# Nanobody designs against a Bacteroidales TerB family tellurite resistance protein

Target: MLTQNQKIAFTSILIEMANADGLIDARECVAVKKILSSLGVDNETFLLAREIPLPLAIDVMENASTEGKIFLAKKLVEVIDADEKVADTEIALLNAVAHRLKIDSYFK

Starting nanobody (numbered sequentially, not by an antibody scheme): QVQLQESGGGLVQAGGSLRLSCVASGRGANTDVSVWFRQAPGKERKFVAAILDENTSYAESVKGRFTISRDNAKNTVHLQMNSLKPEDTAVYYCHSLDLSEKEKYWGKGTQVTVSS

This is the structural model for those sequences.
Amino acid sequence: MLTQNQKIAFTSILIEMANADGLIDARECVAVKKILSSLGVDNETFLLAREIPLPLAIDVMENASTEGKIFLAKKLVEVIDADEKVADTEIALLNAVAHRLKIDSYFK
Amino acid sequence: QVQLQESGGGLVQAGGSLRLSCVASGRGANTDVSVWFRQAPGKERKFVAAILDENTSYAESVKGRFTISRDNAKNTVHLQMNSLKPEDTAVYYCHSLDLSEKEKYWGKGTQVTVSS
């Protein structure tokens, strides 16, 4: 379970993943919106999350439970896989996040 | 309508220190997330430091030299800048988010100039 601050940080990280190479793929955008809808994150919260610096968002997620961190990692993979292409920038961001959150072992 | 006002900027020699303040005022002034950005002439606005509750984050270029803190009683966020370098010269902007009211605010900026 994520706290409200953790949901906003989670959203910020998802947005950064979808925008990792500076190009927004429509399928990645759909994947992000589906995930956020399942968490009850409305459009206003989504717009605020865009304003949170990525380093702060990762620091907030460091306080999450192991289950919350794994949930984030799985959702980041879902976004990466959404367009059936995997960019080097997306992999680099995923690895950096997984390393910071100490959950590297949960990736295949 | 919440307004953010930065203060504490000025001219300082390299190696010196400055303390910036960002005061939030107005009806229902509340800032959950506060961020300092800086912008040198002709360049993009760059992240410097951010705070949410006990979580703080810094740009690599300022780690160990700058400290962000919050004084909730005075509704003020501070940026303590030590060991200043000429490359720290910029206009420093305060940006704050009220997560419950879903509002965001910007200050007008304060100039910091570090001479060699």

All structures and binding outcomes here were computed, not measured.

## CDR3 and the target helix around L48

My read on L97V: probably a loss in affinity. Both side chains lay against target E51, but binder K102 traded its hydrogen bond to target T45 for a salt bridge with E44. The shorter valine may have seated CDR3 less well.

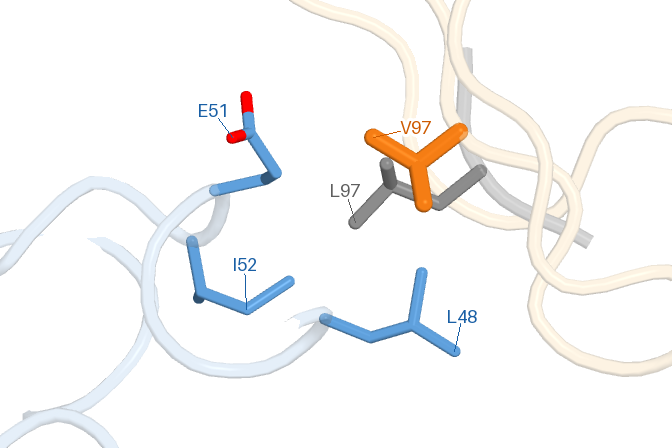
L97V near target L48, E51 and I52, with the old side chain gray, the new one orange and target residues blue. Each close-up shows one of several predicted models, with close polar atoms joined by dashes; the text goes by what most predictions agree on, which may be fewer bonds.

With L99F/K102H, affinity was predicted to rise. Binder F99 kept leucine's contact with target I8 and also reached I52, plausibly covering more hydrophobic surface. Binder H102 gave up lysine's salt bridge to target D42 and hydrogen bond to T45, but hydrogen-bonded to E44 and stayed against L48. Neither swap was tested alone, and together they formed the new parent.

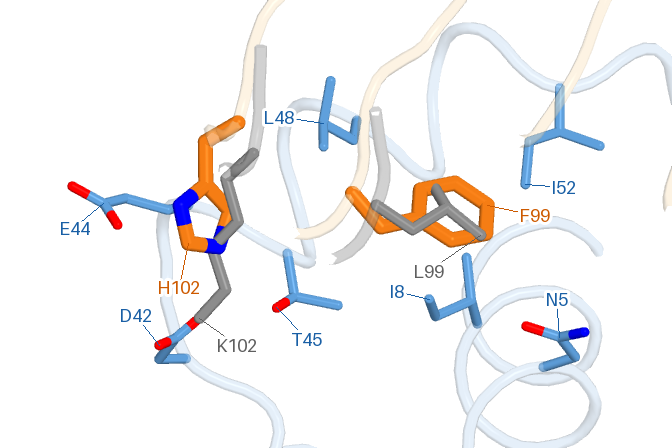
L99F/K102H with target I8, D42, E44, T45, L48 and I52.

For predicted binding, E101L/H102K was harmful. Binder position 101 made no lasting target contact either way. Lysine at 102 recovered the salt bridge to target D42 but lost histidine's hydrogen bond to E44 and its contact with L48.

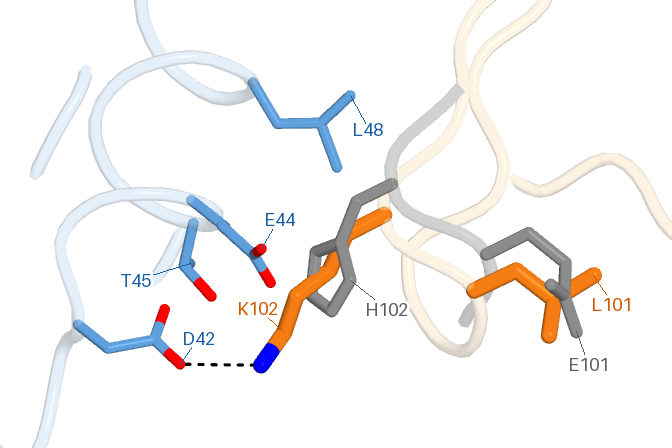
E101L/H102K near target D42, E44, T45 and L48.

On this prediction, H102K/E103R would make binding weaker. Binder position 103 only grazed target L48, while K102 again bridged to D42 and lacked the hydrogen bond to E44. Both designs that restored lysine also lost binder N55's hydrogen bonds to target D59. Histidine therefore seemed the better fit, although each design carried another swap.

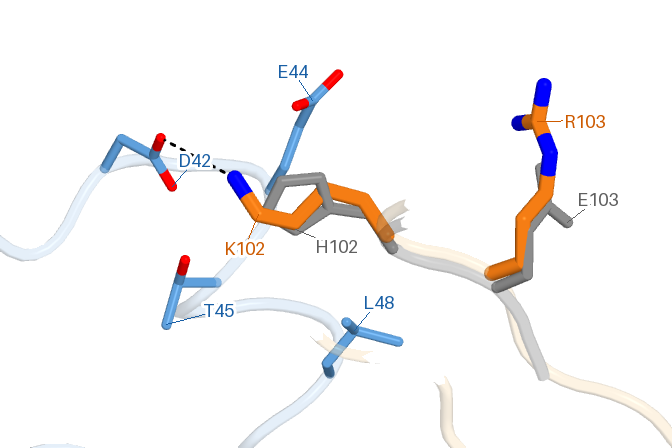
H102K/E103R near target D42, E44, T45 and L48.

## CDR2 beside target L56

The expected effect of I51P on affinity was severely detrimental, and no reliable complex emerged. Binder I51 had hardly touched target L56, so lost contact explained little. Proline restricts the backbone and removes an amide hydrogen, which may have distorted the strand leading into CDR2.

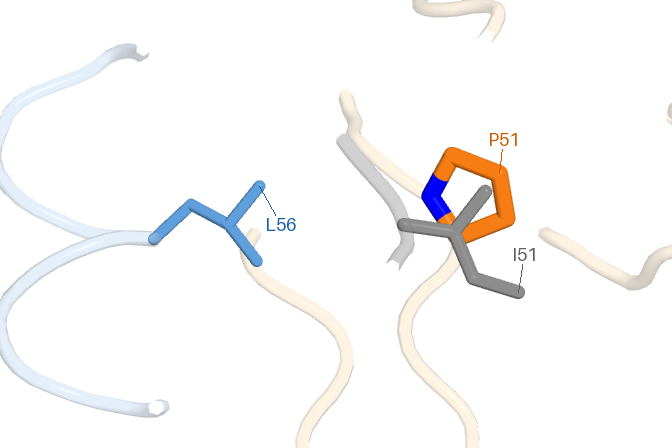
I51P laid onto the parent's pose, beside target L56.

Modelled binding by the L52M variant resembled the parent's. Methionine kept leucine's contacts with target N5 and L56 and added I8 and V60, but binder N55 lost a hydrogen bond to target D59. The site apparently accepted a flexible hydrophobic chain without rewarding its reach, and leucine stayed.

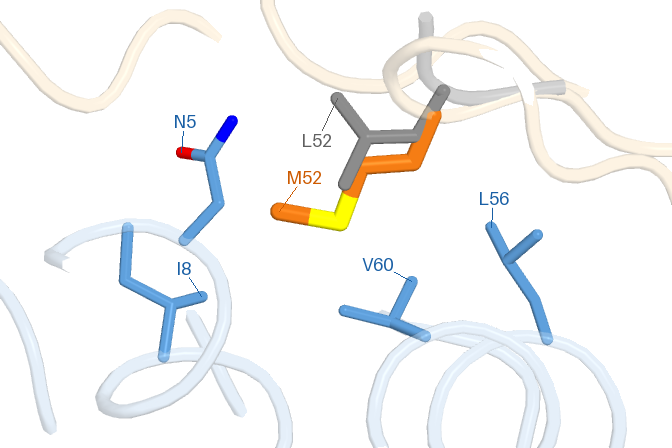
L52M among target N5, I8, L56 and V60.

## Around target E51 and D59

D98N/K104S read as a probable gain in affinity. Binder position 98 only brushed target L48 before and after. Serine at 104 replaced lysine's salt bridge to target E51 with a hydrogen bond, and binder H95 regained a hydrogen bond to the same glutamate. A small donor may have left room for both, or removing aspartate may have eased repulsion from this acidic face. The pair was carried forward.

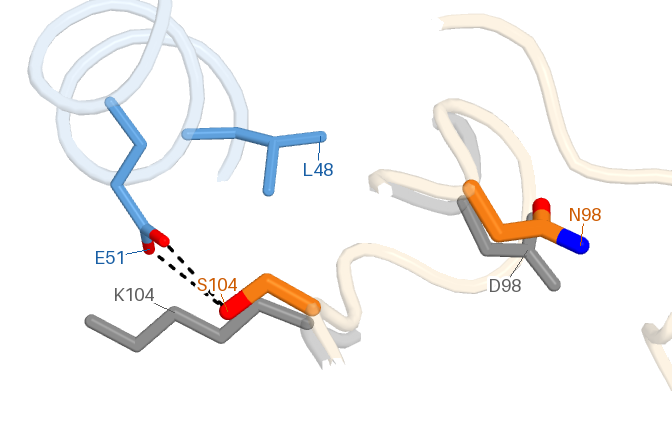
D98N/K104S with target L48 and E51.

Should the binder carry S57Q/L97Q, its affinity would be expected to fall sharply, as the model found no dependable pose. Binder S57 had nestled against target P55 and L56, hydrogen-bonding to their backbone and to D59, while binder L97 lay on target L48 and E51. Glutamine could have crowded the first site or been too polar for the second.

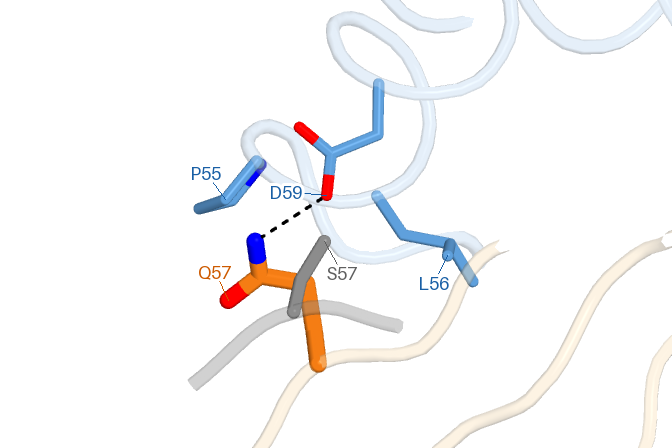
S57Q beside target P55, L56 and D59.

L97Y was very harmful to predicted binding and left the complex uncertain. The rigid ring was probably too bulky for the space leucine filled against target L48 and E51.

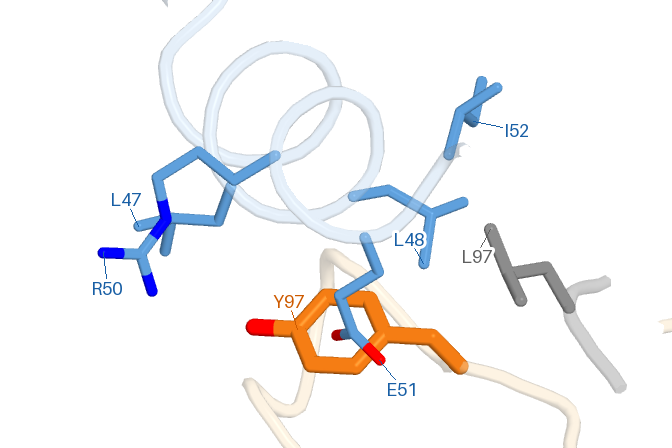
L97Y laid onto the parent's pose, near target L48, E51 and I52.

By this prediction, T56K/E103V would leave binding about the same, so the parent was kept. Binder position 56 stayed at the fringe of target D59, and 103 at the fringe of target L48. The added lysine formed no salt bridge.

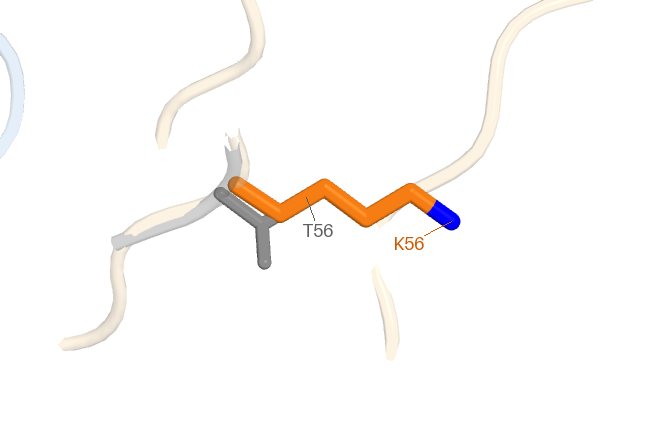
T56K, with no target residue close enough to be drawn.

For L97R, the computed effect on affinity was strongly detrimental, with no convincing pose. Pairing with target E51 was chemically possible, but the long, charged side chain replaced leucine's packing on L48 and E51. Together with valine and tyrosine, this suggested that position 97 needed leucine's size and nonpolar shape.

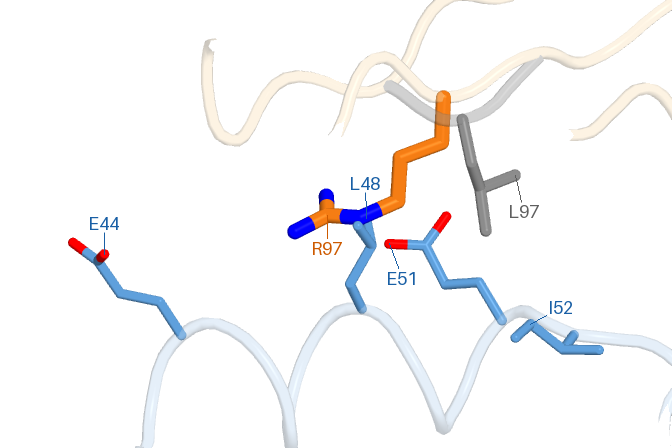
L97R laid onto the parent's pose, near target E44, L48, E51 and I52.

Predicted binding by the V33L/N55D variant trailed the parent's by a wide margin. In CDR1, leucine at 33 touched target I52 where valine had touched L56. Binder D55 kept asparagine's contacts with target V60 and N63 but put a negative charge near D59, a possible source of repulsion. Binder S104 also lost its hydrogen bond to target E51. Either swap could have been responsible.

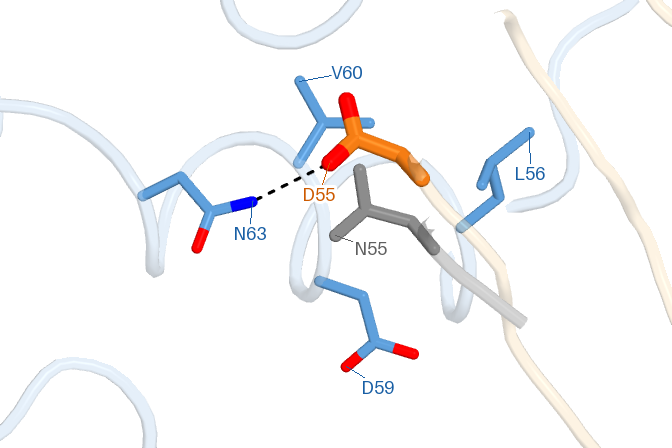
N55D near target L56, D59, V60 and N63.

## The target patch from I52 to L56

My read on V35I: a likely drop in affinity. Isoleucine still rested on target P53, but binder V33 lost target L56, and binder S57 lost hydrogen bonds to the target's L56 backbone and D59. The extra methyl group may have pushed the surfaces apart.

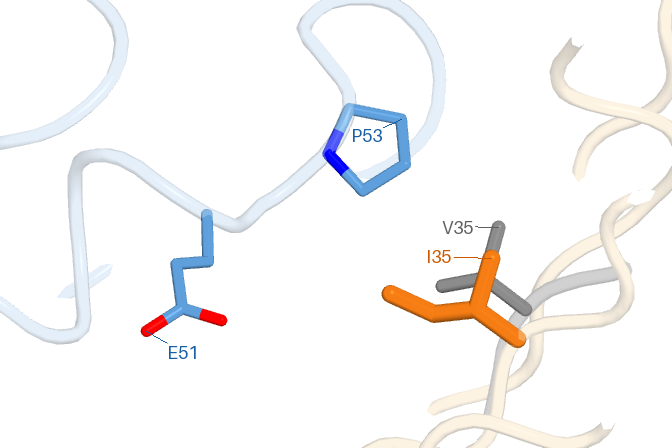
V35I beside target E51 and P53.

With L52Y/F99L, affinity was expected to fall steeply, and the binder could not be placed reliably. Binder L52 had lain against target N5 and L56, and F99 against target I8, L48 and I52. Since the starting design had docked with leucine at 99, crowding by tyrosine seemed the likelier cause, though it was not tested alone.

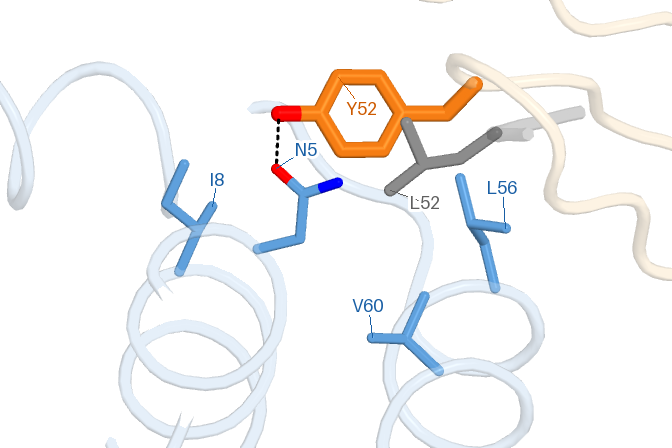
L52Y near target N5, I8, L56 and V60.

For modelled binding, S57A was beneficial. Alanine kept the packing on target P55 and L56 while giving up serine's hydrogen bonds. Binder N55 and the backbone of T56 now hydrogen-bonded to target D59. Removing the hydroxyl perhaps suited this nonpolar spot and let CDR2 settle differently. This design became the parent.

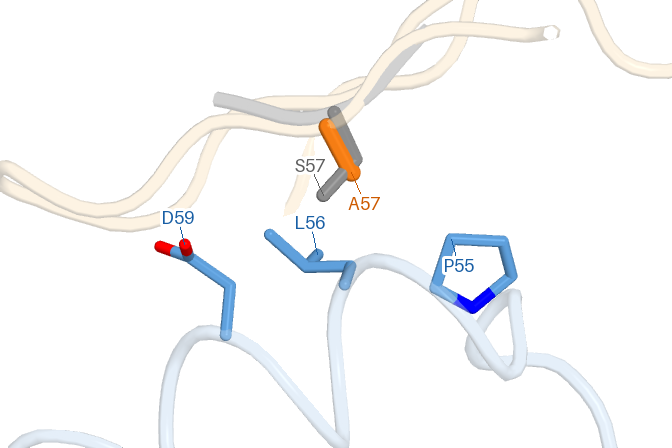
S57A with target P55, L56 and D59.

On this prediction, V33I/A50S would make little difference to binding. Binder I33 added target I52 to valine's contact with L56, and binder S50 sat on L56 as alanine had. Either both swaps were tolerated or their effects cancelled, and neither was kept.

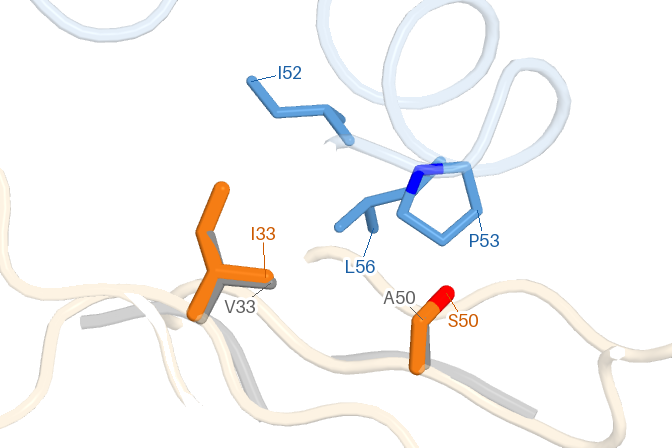
V33I/A50S near target I52, P53 and L56.

## What the target wants from a binder

The best design carried S57A/D98N/L99F/K102H/K104S. It was predicted to bind far better than the starting nanobody, with a confidently modelled interface.

Final sequence: QVQLQESGGGLVQAGGSLRLSCVASGRGANTDVSVWFRQAPGKERKFVAAILDENTAYAESVKGRFTISRDNAKNTVHLQMNSLKPEDTAVYYCHSLNFSEHESYWGKGTQVTVSS

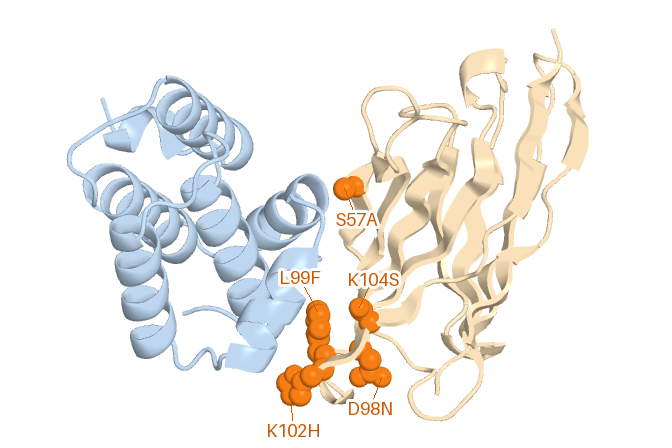
The whole final complex, with the target pale blue, the binder pale orange and side chains that differ from the start as orange spheres.

The predictions favored a closely fitted nonpolar center. Binder V33, A50, L52 and A57 surrounded target L56, while V35 and framework F47 covered target P53. Alanine suited position 57, and valine suited 35 better than isoleucine. In CDR3, the favored arrangement had leucine at 97 against target L48 and E51, and phenylalanine at 99 across target I8, L48 and I52.

Around that center, the predictions favored hydrogen bonds over lysine salt bridges, although the evidence came from paired swaps. Binder H102 met target E44, H95 and S104 met target E51, N55 met target D59 and N63, and D53 met target N5.

The predictions argued against proline at binder position 51 and against every replacement tried for L97. Less certainly, they disfavored bulk at 52 or 57 and a negative charge at 55. Changing charge at the peripheral positions 56, 101 and 103 brought no predicted benefit in the combinations tried.